Q: What surface of the target does the binder cover?

A: The target is an acyl-ACP thioesterase domain-containing protein from Limosilactobacillus, possibly just one domain of it. The binder, an antibody Fv, covers a loop and neighbouring strands that mix hydrophobic and charged side chains. All structures and effects described here come from computer prediction rather than measurement.

Q: These are the sequences, numbered sequentially along each chain.

Target: MKFREKIITAYQAPKVKRVPRGRRPKPIAADVLLTEKRYHVRYFDLDANRHVNNARYFDWLLDPLGEQFLTTHQLKSFSIQYHQEVRADHDITSEFTMADPHTSLHQIKSNGKLCTKAKFSWLG

Starting design: VH: QVQLVQSGSEVKKPGASVTVSCKASGYIFTNSNIHWVRQAPGQGLEWIGWINPDDGDTNYGQKFEDRVSMTRETSISTAYMELRSLRSDDTAVYYCLTRQIKGGNLFAYWGQGTLVTVSS VL: DIQMTQSPSTLSASVGDRVTITCRASQTINNALAWYQQKPGKAPNILIYKASSLENGVPARFSGGGSGTEFTLTISGLQPDDFATYYCQQQYMFSQTFGQGTKVEIK

Co-folded model of the target and the binder:
């Protein structure tokens, strides 16, 4: 099974909307050690209005988990909260921590500003 | 200067409960989790759990989930760990600790430890 | 739960030696690993975080390496103050387990 096929399936499954509307992901305490990876915003990451498309957010959120994790776990559900739009003039940092073996908590930052929070629940 | 000061040593009988307190100073209490770690005599370190003092959320090690409760009182910057249904193998030094991330650097601060002895 | 296994359990060495302690995780923890030093009767002190980042005030003879599942702590030019017990801890998950410890003794 290809790594991208899992992501595309989860991304293309609107029925995977499992967190009630209005529920905010809890803030991650400042002292929690986050695994991070930086990404350059490429020309091809933009749509016609110079906005980053949603598929790219999923790629950035999930890629830091790594191949071993992504090939051994199946996405059960997720919740994404967008705070600010990612701009093309800055790199982004994608950060995550594991709350437990089946739950990952994620943030995307650009220019020091929080852009996205996400929670992913996993089977496996 | 960050400081964690714990309550004094305790002697308990099996089946009883113990509560250890941890008073924090020198930083904003609600900004960092308080972790609890224990060490039995001659043994290694064992992580018990943490509390987020901002919202009271907790996360416990599997071994302790059914017996531990962590709370805090923000007005006096104090965290508490209660361990219930004590057994003789709960005899240990119990530590609280906190971590700070400043300018990309991590700092860890430990309390002085509290000896809990469980004997019949 | 992520198991952390240290080796060796005990290590005998002389002042001036180069020593290496190994820590293995039961699954990938990327670089979310810390090393602690503990002397008898005292709370542990952190030496290294994020696998290789040296804590402020820790002597440069300490270094950390590795990622994923295998990690090392190296002491180059062992000093009398370095005879202690060393622990690794994974910080990848909220449940932050320790290795069982490595005691470094004078030979």
């Amino acid at each position: 099974m290809k790594f991208r096929e899992k992501i595309i399936t989860a991304y293309q499954a609107p029925k995977v909307k499992r967190v009630p509307r209005g529920r905010r992901p809890k803030p991650i305490a400042a002292d929690v050690l986050l695994t991070e990876k930086r990404y350059h915003v490429r020309y091809f990451d933009l749509d016609a209005n110079r906005h980053v498309n949603n598929a790219r957010y999923f790629d950035w959120l999930l890629d830091p988990l790594g191949e071993q994790f992504l090939t051994t776990h199946q996405l059960k559900s997720f919740s994404i909260q967008y705070h600010q739009e990612v701009r093309a003039d800055h790199d982004i940092t994608s950060e995550f921590t594991m709350a437990d073996p089946h739950t990952s908590l994620h943030q995307i930052k650009s220019n020091g500003k929080l852009c996205t929070k996400a929670k992913f629940s996993w089977l496996g | 200067q960050v400081q964690l000061v714990q309550s004094g040593s305790e002697v308990k009988k099996p089946g009883a409960s113990v509560t250890v307190s941890c008073k924090a100073s020198g930083y904003i209490f609600t900004n960092s989790n308080i972790h609890w770690v224990r060490q039995a005599p001659g043994q290694g370190l064992e992580w018990i759990g943490w509390i987020n003092p901002d919202d009271g959320d907790t996360n416990y090690g599997q071994k302790f989930e059914d017996r531990v409760s962590m709370t805090r009182e923000t007005s006096i910057s104090t965290a508490y760990m209660e361990l219930r249904s004590l057994r003789s193998d709960d005899t240990a030094v119990y530590y609280c600790l906190t971590r700070q991330i400043k300018g990309g650097n991590l700092f860890a601060y430990w309390g002085q430890g509290t000896l809990v002895t469980v004997s019949s | 739960d992520i198991q952390m296994t240290q080796s060796p359990s005990t290590l005998s060495a002389s002042v001036g030696d180069r020593v290496t302690i190994t820590c293995r995780a039961s699954q990938t923890i990327n670089n979310a690993l810390a090393w602690y030093q503990q002397k008898p009767g005292k709370a542990p002190n952190i030496l290294i975080y994020k696998a290789s980042s040296l804590e402020n005030g820790v002597p440069a003879r300490f270094s950390g390496g590795g990622s994923g599942t295998e990690f090392t702590l190296t002491i180059s030019g062992l000093q009398p103050d370095d005879f202690a017990t060393y622990y690794c801890q994974q910080q990848y998950m909220f449940s932050q387990t320790f290795g069982q410890g490595t005691k470094v003794e004078i030979k």

Where do they meet?

A: Residues labelled VH or VL are the binder's, and the rest are the target's. VH gathers around Asp31 and forms a salt bridge with Lys26. VL touches Leu33 and Thr35, and its third binding loop lies along the stretch from Phe96 to Pro101.

Q: Does changing VH Asn59 to Met and VH Arg99 to Ala make a better binder?

A: No, it is predicted to be far poorer. Originally VH Asn59 only grazes Ala99, and VH Arg99 grazes Asp31. The mutant has no reliable pose. Removing a positive charge near Asp31 may hurt, but either change could be responsible.

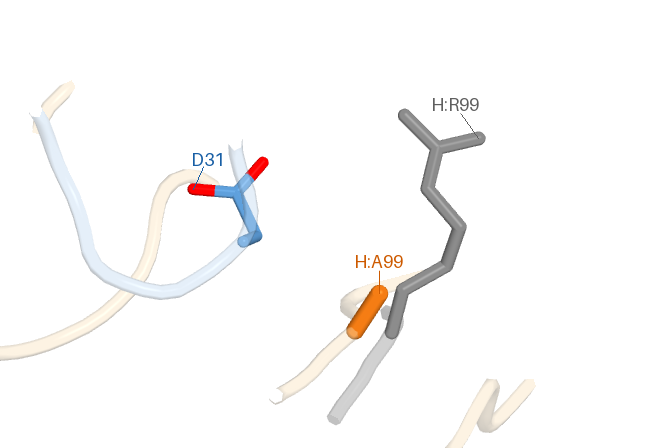
VH Arg99 to Ala beside Asp31, with the old side chain gray, the new one orange and target residues blue. These views use one predicted model apiece and draw its polar contacts as dashes; the description keeps to bonds found in a majority of the models.

Q: Gain, loss or no change from VH Asn33 to Leu?

A: A predicted gain, making this the best design so far. Leucine keeps the packing and backbone hydrogen bond with Asp31 and also reaches Ala29, whose methyl group probably suits a nonpolar neighbour. Elsewhere, VH Arg99 settles against Asp31 and VL Lys50 forms a salt bridge with Glu36, while VH Ser32 leaves Asp31.

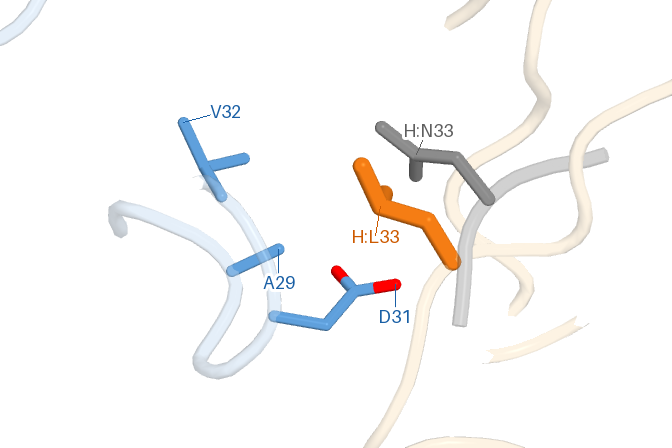
VH Asn33 to Leu, with Ala29, Asp31 and Val32.

Q: How does the mutant with VH Ser32 to Asn and VL Gln91 to Asn compare with the best design so far?

A: It is predicted to bind more weakly. VH position 32 has no steady contact before or after, and the shorter amide at VL position 91 still rests on Leu33. The contacts do not explain the loss.

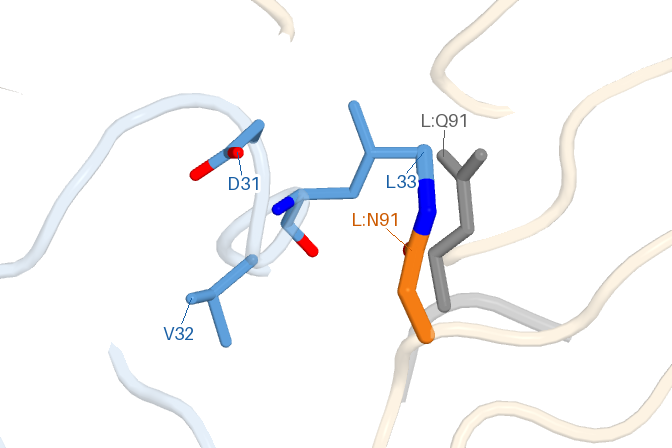
VL Gln91 to Asn, with Asp31, Val32 and Leu33.

Q: What do VL Gln91 to Asp and VL Phe94 to Leu do to affinity?

A: They lower it, according to the prediction. VL Asp91 hardly reaches Leu33, a greasy partner for a charged group. VL Leu94 retains Val32, Thr97, Ala99 and the backbone bond to Met98, but loses Leu105. VH gains contacts with Ala30, Asp31 and Leu33, yet VH Arg99 stops packing on Asp31 and the Glu36 salt bridge breaks.

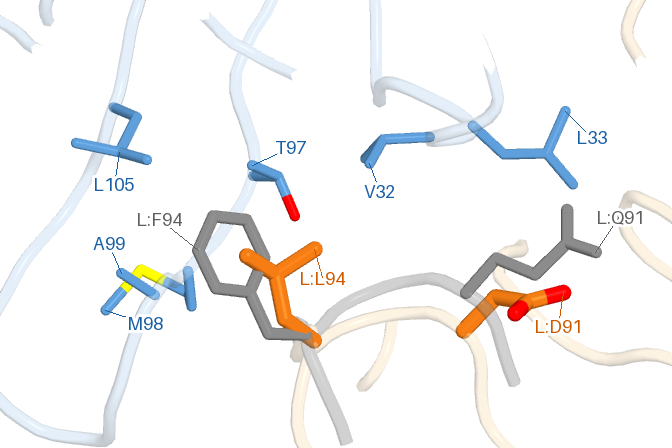
VL Phe94 to Leu and VL Gln91 to Asp, with Val32, Leu33, Thr97, Met98, Ala99 and Leu105.

Q: Is the mutant with VL Asn30 to Tyr and VL Lys50 to Trp worth pursuing?

A: No, its predicted binding is much worse, with no dependable pose. In the best design so far, VL Asn30 lies against Thr35 and hydrogen-bonds to the Pro64 backbone, while VL Lys50 pairs with Glu36. Two bulky rings remove that charge pairing and may crowd this polar patch.

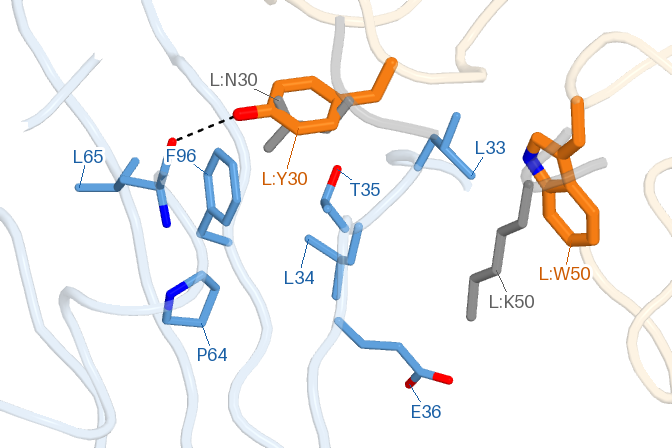
VL Asn30 to Tyr and VL Lys50 to Trp, with Leu33 to Glu36, Pro64, Leu65 and Phe96.

Q: If built, would a mutant with VH Leu33 to Ile and VL Met93 to Asp beat the best design so far?

A: Probably not; it is expected to fall far short. The original residues cover Ala29 and Asp31 from VH, and Met98 and Pro101 from VL, whereas the mutant's placement is uncertain. Isoleucine branches closer to the backbone and may fit differently, and aspartate brings charge to a nonpolar contact. Either could matter.

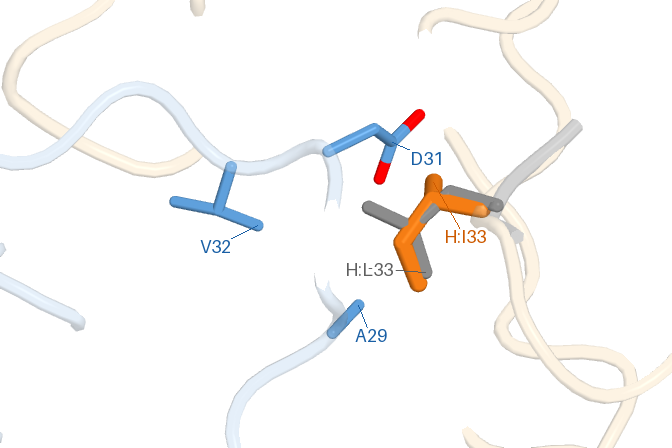
VH Leu33 to Ile, laid onto the earlier design's pose, with Ala29, Asp31 and Val32.

Q: Does VL Phe94 to Leu alone give a better binder?

A: No, the prediction is a poorer one. Leucine holds Val32, Ala99 and the Met98 backbone bond but gives up Thr97 and Leu105. VH Ser32 regains Asp31, while the VH Arg99 packing and Glu36 salt bridge disappear again. The broad ring apparently spans a patch that leucine cannot fill.

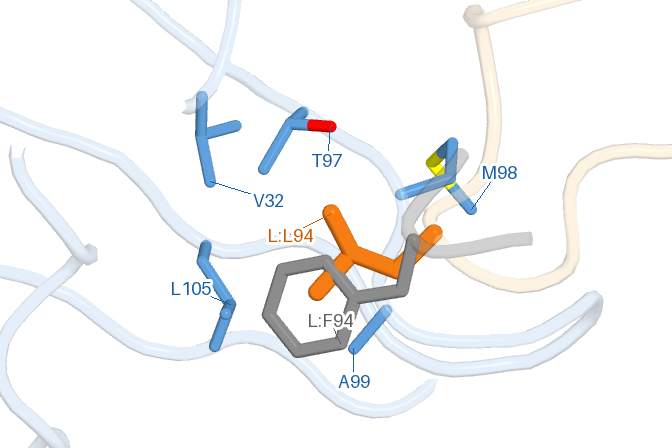
VL Phe94 to Leu, with Val32, Thr97, Met98, Ala99 and Leu105.

Q: Gain, loss or no change from VH Thr98 to Ser with VL Phe94 to Pro?

A: A large predicted loss, leaving no trustworthy pose. VH Thr98 only brushes Asp31, so the proline is the likelier cause, though the pair cannot prove it. Proline lacks both the aromatic ring and the backbone NH, which could undo the pairing with Met98.

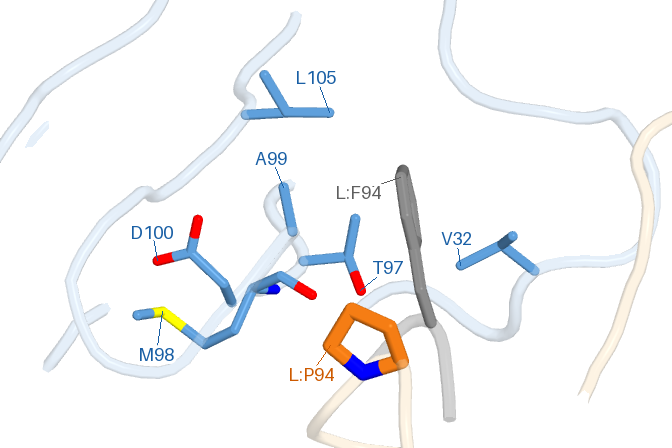
VL Phe94 to Pro, with Val32, Thr97 to Asp100, and Leu105.

Q: How does binding compare after VH Thr98 to Ile and VL Ile29 to Ala?

A: It is modelled as weaker. VH position 98 loses its faint touch on Asp31, and VL position 29 has no steady contact either way. The VH Arg99 packing, the Glu36 salt bridge and the contact of VL Phe94 with Thr97 all go, suggesting an indirect effect on loop support.

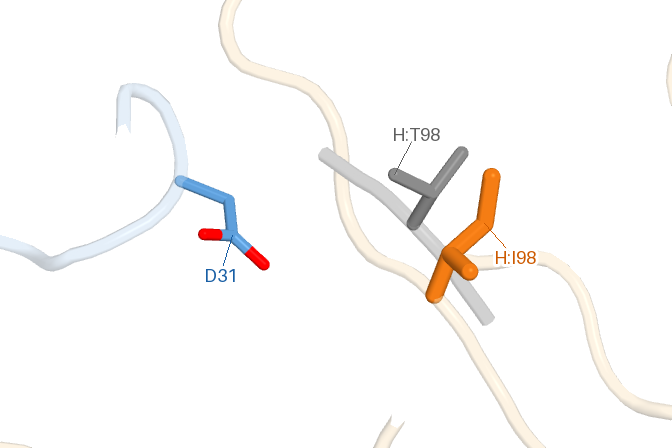
VH Thr98 to Ile, with Asp31.

Q: What happens to affinity with VH Leu33 to Ala and VH Arg99 to Ser?

A: Predicted affinity drops sharply, and no convincing pose emerges. Both original residues press against Asp31 and hydrogen-bond with it, and VH Leu33 also covers Ala29. Shrinking both probably strips away much of the hold on this loop.

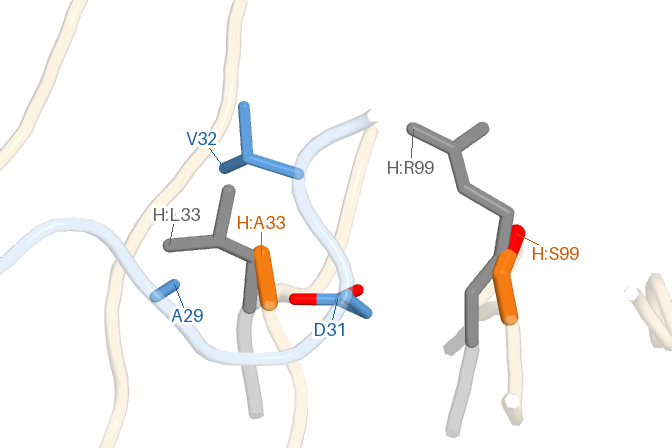
VH Leu33 to Ala and VH Arg99 to Ser, with Ala29, Asp31 and Val32.

Q: Is VH Asp57 to Glu worth pursuing?

A: Not for binding, which is predicted to stay about the same, so the change is left out. The longer acid loses the salt bridge with Lys26, but VH Asp54 takes it over, which may explain the tie.

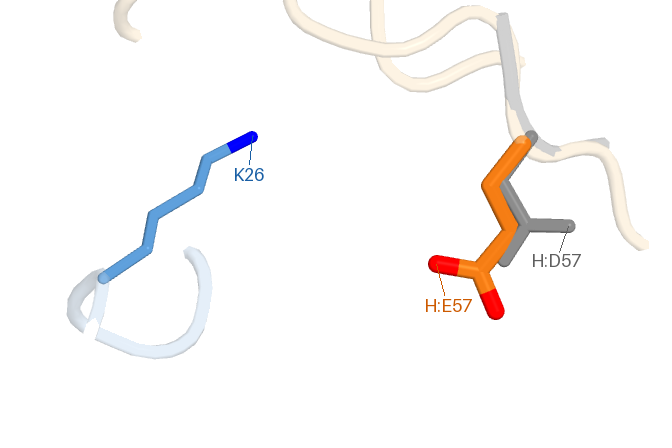
VH Asp57 to Glu, with Lys26.

Q: Would VH Asp57 to Asn with VL Gln91 to Asn beat the best design so far?

A: Probably not; the prediction puts it far behind. The neutral amide loses the Lys26 salt bridge, and this time no other acid steps in. VL Asn91 slips off Leu33 and only skims Leu34 and Thr97. The lost charge is a plausible cause, but it is not isolated.

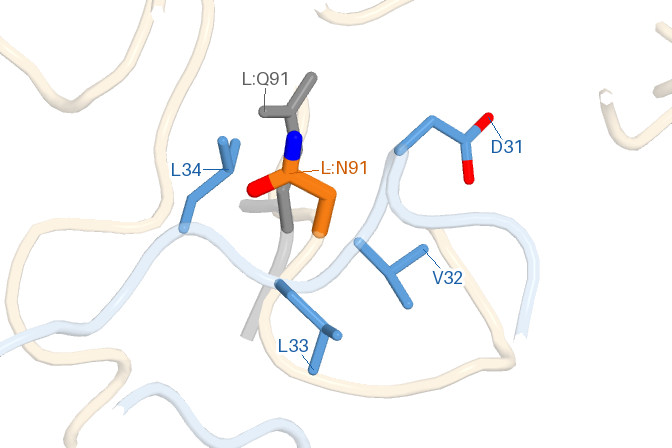
VL Gln91 to Asn, with Asp31, Val32, Leu33 and Leu34.

Q: Does VL Ser95 to Arg make a better binder?

A: No, the two are predicted to be on par, and serine stays. Neither side chain makes steady contact with the target, so the added charge appears to have no partner there.

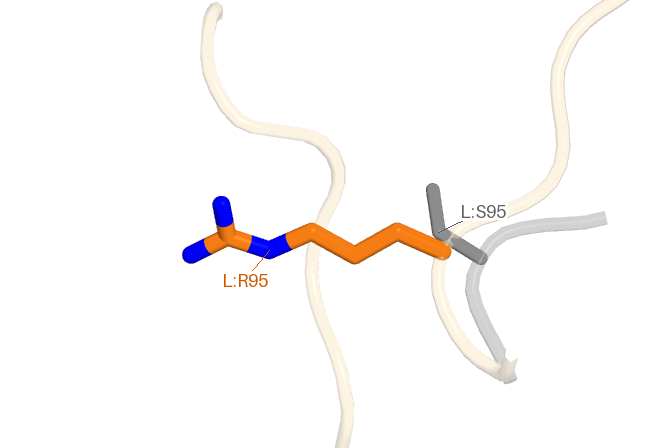
VL Ser95 to Arg, with no target residue close enough to be drawn.

Q: Gain, loss or no change from VH Ser32 to Asn with VL Ala32 to Leu?

A: A computed gain, and both changes enter the best design so far. VL Ala32 barely reaches Thr35, whereas leucine nestles against Leu33 and Leu34. VH Asn32 goes from no steady contact to grazing Asp31. VL Asn30 gains a hydrogen bond to Thr35, although the VH Arg99 packing and the backbone bond from VL Tyr92 to Met98 are lost. The added hydrophobic contact is the likelier explanation, but neither change appears alone.

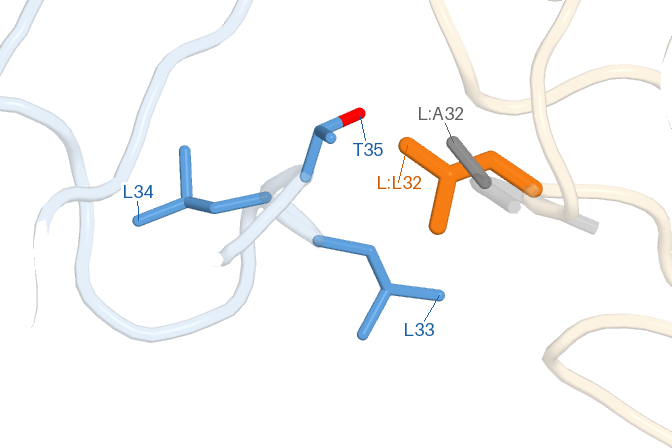
VL Ala32 to Leu, with Leu33, Leu34 and Thr35.

Q: How does the mutant with VL Gln91 to Asn and VL Ser95 to Arg compare with that design?

A: It is predicted to bind more tightly, so both changes are kept. VL position 91 still rests on Leu33, and VL position 95 still has no steady contact. The differences lie elsewhere: VH Ile101 packs against Asp31, VL Lys50 hydrogen-bonds to the Leu34 backbone, and VL Tyr92 recovers its bond to Met98. Since VL Asn91 appears in two earlier losses and VL Arg95 alone is neutral, the benefit seems to depend on context, perhaps on the nearby VL Leu32.

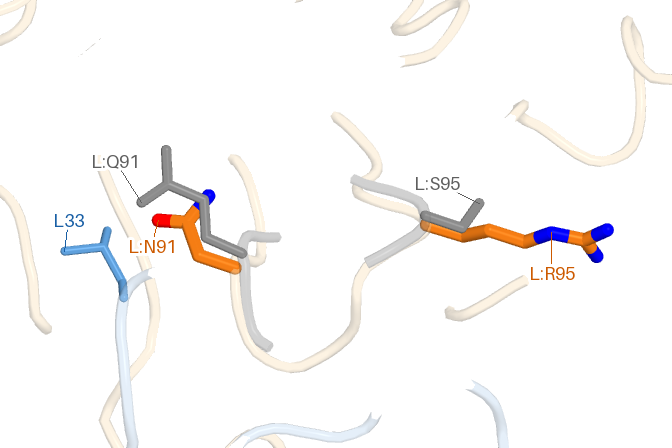
VL Gln91 to Asn and VL Ser95 to Arg, with Leu33.

Q: Which design is best overall?

A: That last mutant, which has a confidently modelled interface and is predicted to bind far better than the start. It carries VH Asn32, VH Leu33, VL Leu32, VL Asn91 and VL Arg95.

Final design: VH: QVQLVQSGSEVKKPGASVTVSCKASGYIFTNNLIHWVRQAPGQGLEWIGWINPDDGDTNYGQKFEDRVSMTRETSISTAYMELRSLRSDDTAVYYCLTRQIKGGNLFAYWGQGTLVTVSS VL: DIQMTQSPSTLSASVGDRVTITCRASQTINNLLAWYQQKPGKAPNILIYKASSLENGVPARFSGGGSGTEFTLTISGLQPDDFATYYCQQNYMFRQTFGQGTKVEIK

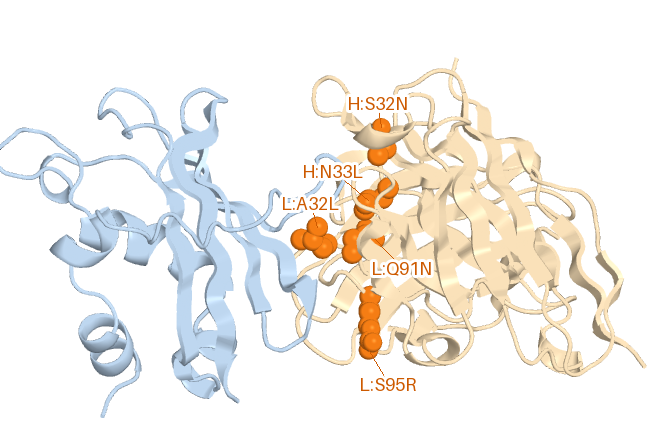
The final complex, with the target pale blue, the binder pale orange and side chains that differ from the start as orange spheres.

Q: What does this target want from a binder?

A: The predictions favor hydrophobic side chains that fit closely: VH Leu33 against Ala29 and Asp31, VL Leu32 against Leu33 and Leu34, VL Met93 against Met98 and Pro101, and the ring of VL Phe94 across Thr97, Ala99 and Leu105. VL Tyr92 covers Phe96 and Met98, and joins VL Phe94 in pairing with the Met98 backbone. Polar partners complete the site: VL Asn30 for Thr35, VL Lys50 for Glu36 and a neutral amide at VL position 91.

The clearest thing to avoid is trading VL Phe94 for the smaller leucine. With less certainty, because they come from paired changes, the predictions also disfavor proline there, acids at VL positions 91 and 93, bulky rings at VL positions 30 and 50, shrinking VH Leu33 or VH Arg99, and neutralizing VH Asp57.